Antibody recognition of an ACB domain-containing protein

The antibody Fv in this study covered a surface of an ACB domain-containing protein made up of helices and adjoining loops. That surface offered acidic side chains along one helix, exposed backbone and nonpolar residues in the loop after it, and a mix of charged and hydrophobic groups near the C terminus.

The target sequence was: MSEEISAQLKNEFNETSELAKSLPIGVTNQEKLQLYAHFKQANEGDINTDRPGMMDFAGKAKWDEWNKLKGMSKQAAMEKYIQVYKDLKAKYVKD

The starting antibody was: VH: EVQLLESGGGLVQPGGSLRLSCAASGLTIGRYRMTWVRQAPGKGLEWVSGITGAWDLIYYADSVKGRFTISRDNSKNTLYLQMNSLRAEDTAVYYCAKAKILRPSLDYWGQGTLVTVSS VL: DIQMTQSPSSLSASVGDRVTITCRSSQGFYKLFAWYQQKPEKAPQSLIYAASKLQSGVPSRFSGSGSGTDFTLTISNLQPEDFATYYCQQQRNGQYTFGGGTKVEIK

Here is the predicted structure of the unmutated complex.
């Protein structure tokens, strides 16, 4: 049970995940994995599946990045997701 | 200068098919989220479908799901909308539009192509 | 999914007036909210993004704001070129929703 995650943080996290759907193609696979892993940790907590088999290279990369976040709280994962997004926005978007 | 030019509209009978094209110049179509938005005569704007840049995710409005297919050909810098099983309520001007990076706002629009579905 | 109620559906105003258009959304995603202007037989044009940020080239008499789930577009000192139809727009789960539109007519 997540405790003390403010409605404001949840709203900002959900808003940020919608904004991230418009990341440009120049974003690297590692940058996408950072967003993916923090999104999974924020929503589901610690990784709860087995590492995919040898032939699923994309699935293993996703699993490995999520597994690195083991022990991170859902609140911290939301905050970090938002920070990763802000860093990507600063790198790729000039308004 | 960015331009989006829709084509492929016309008169078609109910149950028929059309493929719309949106040729882009001044931008690389695969980089951006691209959308189709339609407007029935005398009515408001209705979002139809979209395709993202980095994630290659595809979305459809419930009213067209299963009948319409969005796609793009990056080598031709062209967005497509394949419309099957057309109905009278699909009659509209169809716009191609580009979203800003990291924003849903549609900052460039084509001039539209008219699709009329009538007996 | 997203409920978007734009009001009024039409209004009449004179040059120089201040007009306000409102959209109520079922979500308060300020950065995902946009406004468009459409003149007859023309494509829509982006007016405001992220609820309050003016698109390049848009006059400062246009402003946008949001409070909770209520979003407003205000036109101060209405000009002849501002008589048009205005639409709000939101995104959720990757899908867009437009408001029903507000036609601003000359009195």
């Amino acid at each position: 049970m997540s405790e003390e995650i403010s409605a404001q943080l949840k709203n900002e996290f959900n808003e940020t995940s919608e904004l991230a759907k418009s990341l440009p193609i120049g974003v690297t696979n590692q940058e996408k994995l950072q967003l993916y892993a923090h999104f999974k940790q924020a929503n589901e907590g610690d990784i709860n599946t087995d590492r995919p088999g040898m032939m699923d290279f994309a699935g293993k990369a996703k699993w490995d990045e999520w597994n690195k976040l083991k022990g991170m709280s859902k609140q911290a994962a939301m905050e970090k997701y938002i920070q990763v997004y802000k860093d990507l926005k600063a790198k790729y978007v000039k308004d | 200068e960015v331009q989006l030019l829709e084509s492929g509209g016309g008169l078609v009978q109910p149950g028929g098919s059309l493929r719309l094209s949106c040729a882009a110049s001044g931008l690389t179509i695969g980089r951006y989220r691209m959308t189709w938005v339609r407007q029935a005569p005398g009515k408001g704007l209705e979002w139809v479908s979209g395709i993202t840049g980095a994630w290659d995710l595809i979305y459809y409005a419930d009213s067209v799901k299963g009948r319409f297919t969005i796609s793009r050909d990056n080598s031709k810098n062209t967005l497509y909308l394949q419309m099957n099983s057309l109905r009278a309520e699909d009659t509209a001007v169809y716009y191609c539009a580009k979203a800003k990076i990291l924003r849903p706002s549609l900052d460039y629009w084509g001039q539209g192509t008219l699709v009329t579905v009538s007996s | 999914d997203i409920q978007m109620t734009q009001s009024p559906s039409s209004l009449s105003a004179s040059v120089g007036d201040r007009v306000t258009i409102t959209c109520r959304s079922s979500q308060g995603f300020y950065k995902l909210f946009a406004w468009y202007q459409q003149k007859p037989e023309k494509a829509p044009q982006s007016l405001i993004y992220a609820a309050s940020k003016l698109q390049s080239g848009v006059p400062s008499r246009f402003s946008g704001s949001g409070s909770g789930t209520d979003f407003t577009l205000t036109i101060s000192n209405l000009q002849p070129e501002d008589f048009a139809t205005y639409y709000c727009q939101q995104q959720r789960n990757g899908q867009y929703t437009f408001g029903g539109g507000t036609k601003v007519e000359i009195k």

Antibody residues are marked HC for the heavy chain or LC for the light chain and are numbered sequentially along each; unmarked residues belong to the target. Each design was made from the best one so far, called the parent. All structures and binding effects were computed predictions that only experiment could confirm.

The first design carried LC Y30E in CDR-L1, and predicted binding moved in neither direction. Tyrosine and glutamate both hydrogen-bonded to E15 through their backbone, which may explain why the side chain mattered little. The starting antibody remained the parent.

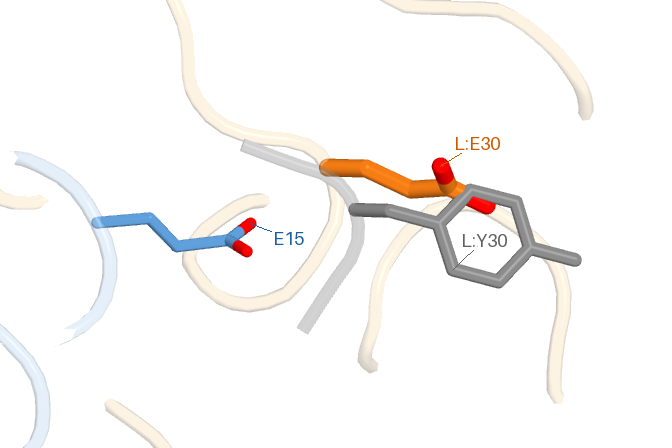
LC Y30E beside E15, with the old side chain in gray, the new one in orange and target residues in blue. Dashes in these pictures mark polar contacts in a single prediction; the discussion ignores those that don't recur across predictions.

Predicted binding by the variant with HC A54D and LC F29L trailed that of the parent. In CDR-H2, the aspartate formed a salt bridge with K32 but gave up alanine's backbone hydrogen bond to L23 and its packing against L23 and P24. In CDR-L1, phenylalanine had lain along N11, N14, E15 and E18, whereas leucine found no lasting contact. Either loss could have outweighed the new charge pairing.

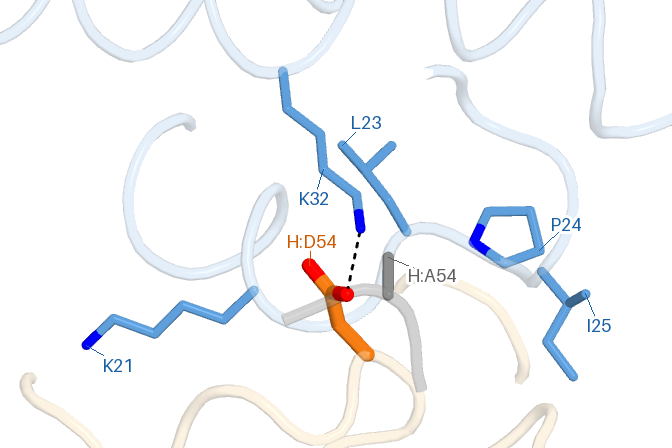
HC A54D with K21, L23, P24, I25 and K32.

Compared with the parent, the design carrying HC K100R and LC Q91S showed essentially no change in computed affinity. The CDR-H3 arginine lost lysine's faint contact with S22, while the CDR-L3 serine kept a hydrogen bond to the E18 side chain but not to its backbone. The antibody shifted, and HC R33 gained a salt bridge to E18 as CDR-H2 traded hydrogen bonds. Gains and losses apparently balanced, and neither mutation was kept.

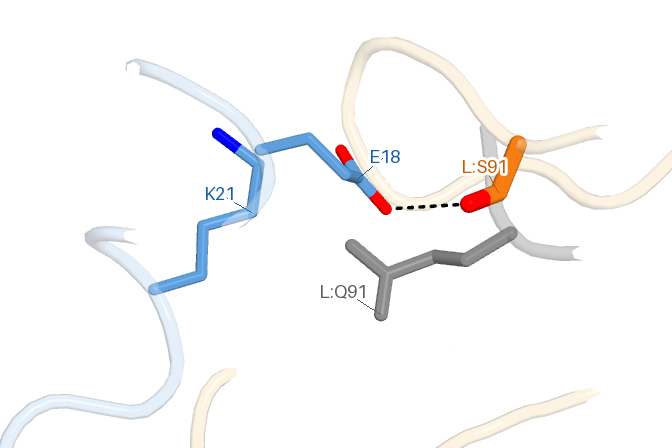
LC Q91S with E18 and K21.

The modelled effect of LC G94D in CDR-L3 was unfavorable. The aspartate preserved glycine's backbone hydrogen bond to E18 and added packing and a salt bridge with K21, but it also brought a negative charge close to E18. That repulsion, or the loss of glycine's flexibility, probably cost more than the bridge returned.

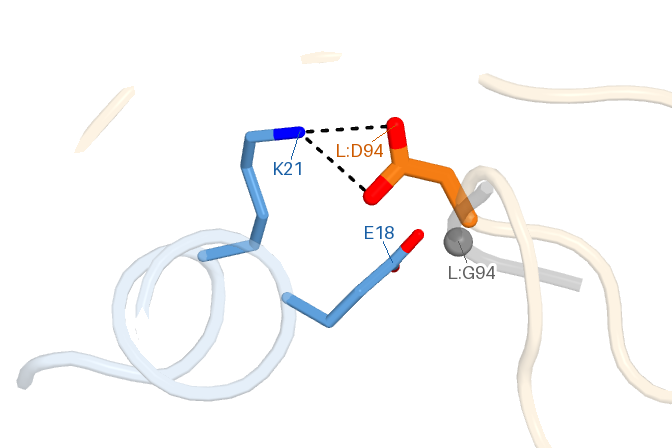
LC G94D with E18 and K21.

For HC A99I together with HC K100R, the predicted verdict was favorable. In CDR-H3, isoleucine brushed S22 where alanine had made no stable contact, and arginine grazed D95 where lysine had grazed S22. Elsewhere, HC R31 gained a hydrogen bond to the I25 backbone, HC P104 settled against L19, and HC L102 exchanged Y85 for D95. The benefit may therefore have come from reseating the loops, though neither mutation could be credited alone. This design became the parent.

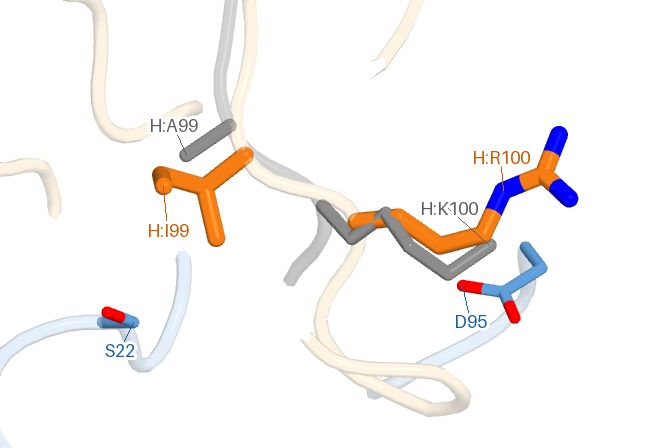
HC A99I and HC K100R with S22 and D95.

With HC R31V and HC A54D, predicted binding moved downward. In CDR-H1, valine still rested against P24 and I25 but lacked arginine's hydrogen bonds to the backbone of I25 and Y92. The aspartate again paired with K32 and again lost the backbone bond to L23. Both mutations thus removed bonds to the target's main chain, a plausible cause of the decline.

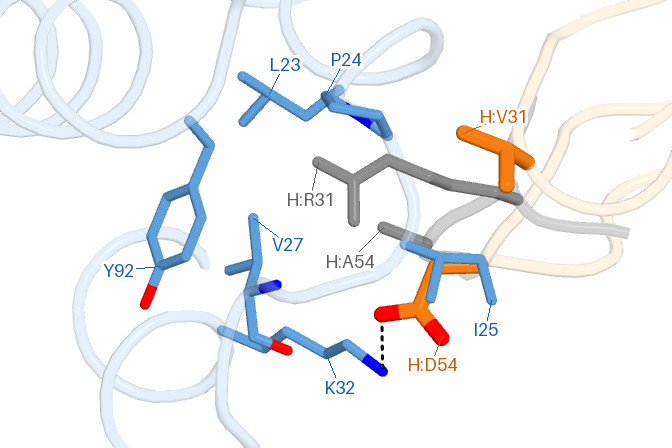
HC R31V and HC A54D with L23, P24, I25, V27, K32 and Y92.

The variant with HC A54G and HC I101Q fell behind the parent in modelled binding. Glycine retained the backbone hydrogen bonds to L23 and K32 but lost alanine's packing against L23. In CDR-H3, isoleucine had touched S22, P24 and V93; glutamine kept V93 and bonded to D95 through its backbone. HC R100 also gained a salt bridge to D95, so polar contacts seemed a poor exchange for the lost packing.

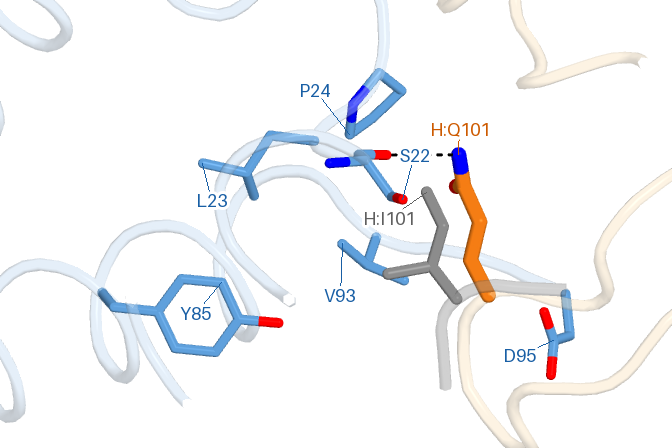
HC I101Q with S22, L23, P24, Y85, V93 and D95.

Relative to the parent, the design carrying HC R103N and HC P104V in CDR-H3 showed a loss of predicted affinity. Arginine had skimmed D95 and asparagine skimmed L19, while valine lay against L19 as proline had. HC L102, however, lost its packing with D95, and HC R31 lost a hydrogen bond to the I25 backbone. Removing the rigid proline may have loosened the loop, but the mutations were not tested apart.

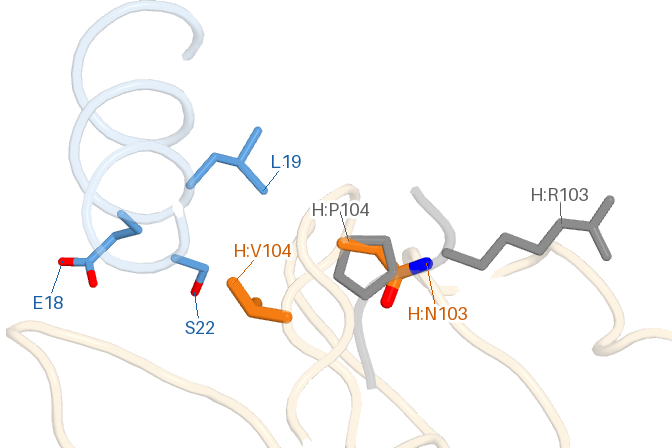
HC R103N and HC P104V with E18, L19 and S22, the parent overlaid on the new pose.

The computed effect of HC R33H in CDR-H1 was favorable. Histidine hydrogen-bonded to S22 and packed against it just as arginine had, while HC A54 gained contact with V27 and HC I101 lost contact with P24. A compact, largely neutral ring may have suited the site better than a long cation, although the contacts did not settle the reason. The mutation was carried forward.

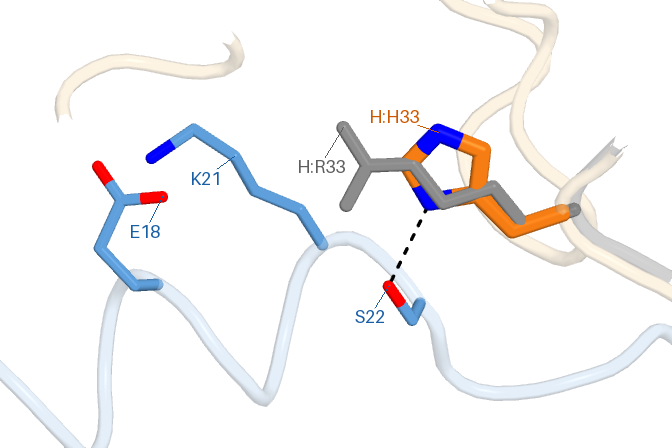
HC R33H with E18, K21 and S22.

For HC P104A with LC Q91S, the modelled verdict was unfavorable. Alanine scarcely reached L19, on which proline had rested, whereas serine kept glutamine's packing with E18 and added a hydrogen bond. Nearby contacts rearranged, with HC H33 losing its bond to S22 and HC L102 gaining one. Thinner packing at L19 was a possible cause, but the serine could not be excluded.

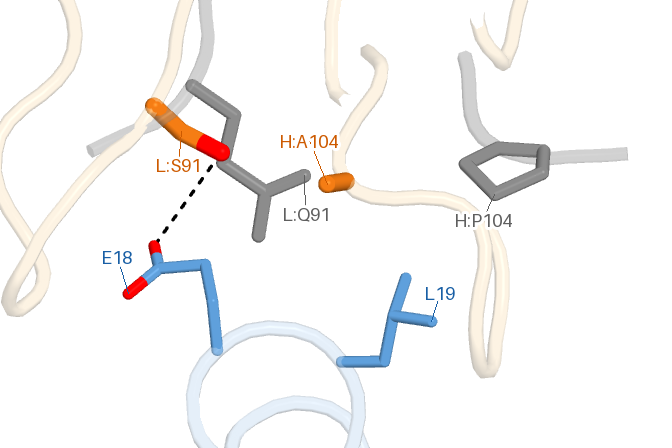
HC P104A and LC Q91S with E18 and L19.

LC Y30I with LC Y96F left predicted binding about level. Isoleucine packed against E15 more fully than tyrosine had, and the CDR-L3 phenylalanine lost a marginal contact with S22. Both side chains appeared peripheral, and the parent was retained.

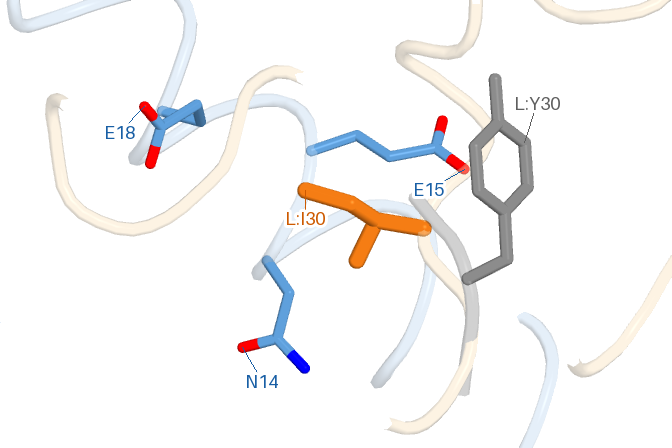
LC Y30I with N14, E15 and E18.

Binding by the LC L32T variant was predicted to trail that of the parent. This CDR-L1 leucine had spanned E15, E18 and L19, and the shorter, more polar threonine no longer reached E15. Despite contacts gained by HC I101 and LC Q91, the result suggested that even this acidic helix rewarded nonpolar cover.

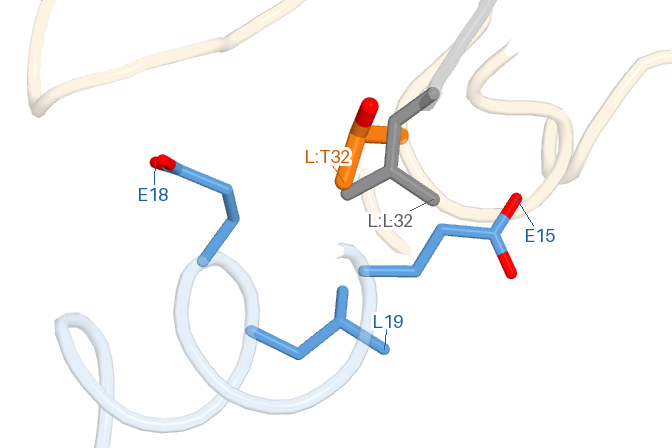
LC L32T with E15, E18 and L19.

Compared with the parent, the design carrying HC Y32W and LC R92K showed a gain in computed affinity. In CDR-H1, tryptophan lay against P24 as tyrosine had, and in CDR-L3, lysine only grazed E18, like arginine before it. HC I101 gained packing with K89, LC F29 gained packing with E15, and the LC L32 backbone bonded to E15. Aromatic rings stack well on proline, so the broader indole may have helped, though its share was not isolated. Both mutations passed into the new parent.

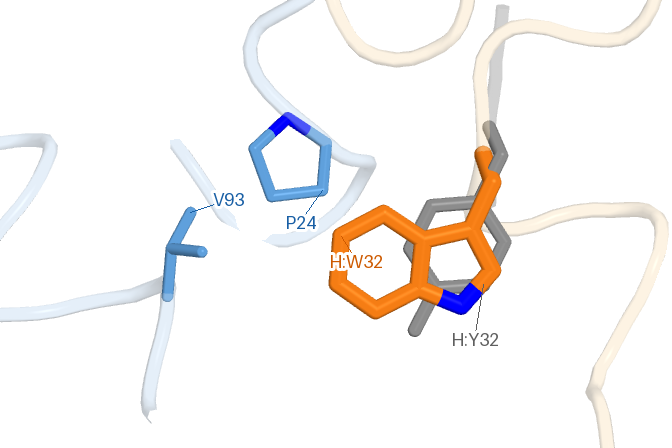
HC Y32W with P24 and V93.

The predicted effect of LC Q91K was strongly unfavorable. Glutamine had packed against E18 and hydrogen-bonded to it. Lysine kept the packing, formed a salt bridge, and bonded to S22 and the E18 backbone, but HC Y59 lost contact with K21 and LC L32 lost its bond to E15. The contacts alone did not explain so large a drop; stripping water from a charged group inside the interface may have contributed.

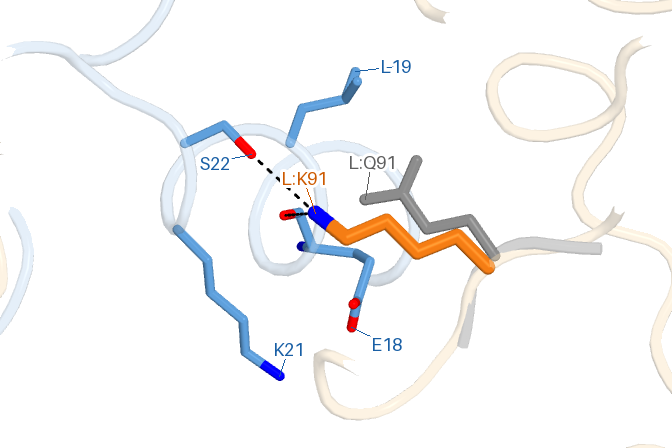
LC Q91K with E18, L19, K21 and S22.

For HC T52N in CDR-H2, the computed verdict was unfavorable. Threonine had made only glancing contact with K21, while asparagine hydrogen-bonded to its backbone. The added bond left the decline unexplained, although the branched threonine may have helped shape the loop.

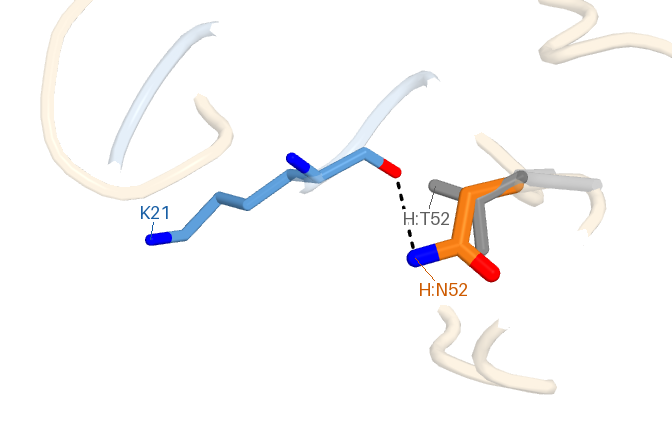
HC T52N with K21.

With HC W32V, predicted binding moved sharply downward. Valine lost tryptophan's contact with P24, neighboring HC R31 lost its packing there and its bond to the Y92 backbone, and HC I101 parted from K89. New CDR-L1 contacts with E15 and L19 did not compensate. The large ring seemed both to cover the proline and to support the residues around it.

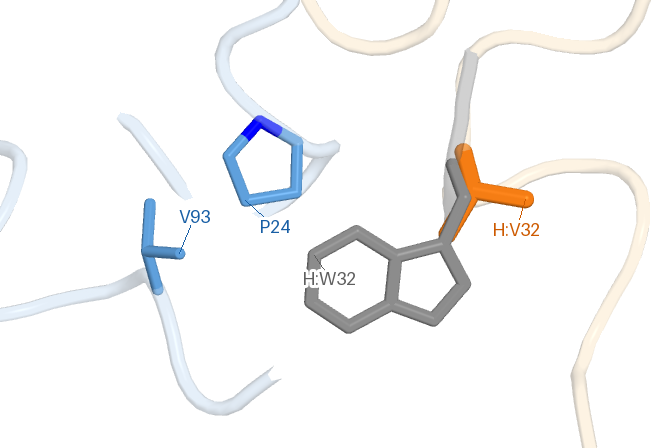
HC W32V with P24 and V93.

The best design combined HC Y32W, HC R33H, HC A99I, HC K100R and LC R92K. Its interface was modelled with confidence, and its predicted binding was far better than that of the starting antibody.

Its sequence was: VH: EVQLLESGGGLVQPGGSLRLSCAASGLTIGRWHMTWVRQAPGKGLEWVSGITGAWDLIYYADSVKGRFTISRDNSKNTLYLQMNSLRAEDTAVYYCAKIRILRPSLDYWGQGTLVTVSS VL: DIQMTQSPSSLSASVGDRVTITCRSSQGFYKLFAWYQQKPEKAPQSLIYAASKLQSGVPSRFSGSGSGTDFTLTISNLQPEDFATYYCQQQKNGQYTFGGGTKVEIK

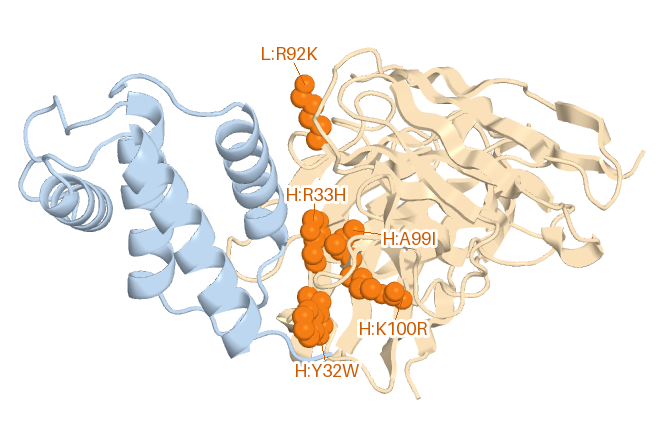
The whole final complex, with the target in pale blue, the antibody in pale orange and the mutated side chains as orange spheres.

The predictions favored a binder that gripped the target from S22 to I25 through close packing and backbone hydrogen bonds. That meant arginine at HC 31, a large aromatic ring at HC 32 against P24, histidine at HC 33 beside S22, and alanine at HC 54 against L23. The best model also had isoleucine and arginine together at HC 99 and HC 100, hydrophobic HC I101 and HC L102 against K89 and V93, and the aromatic HC W55 and HC Y59, never varied, against K21. Along the helix from E15 to L19, the predictions favored nonpolar cover from LC F29, LC L32 and HC P104, with neutral LC Q91 and LC G94 bonding to E18; LC 30 tolerated change. They disfavored small side chains at HC 32 or LC 32, asparagine at HC 52, and new charge of either sign beside E18, as well as the paired mutations that removed HC P104 or put aspartate at HC 54. An added salt bridge was no assurance of better predicted binding.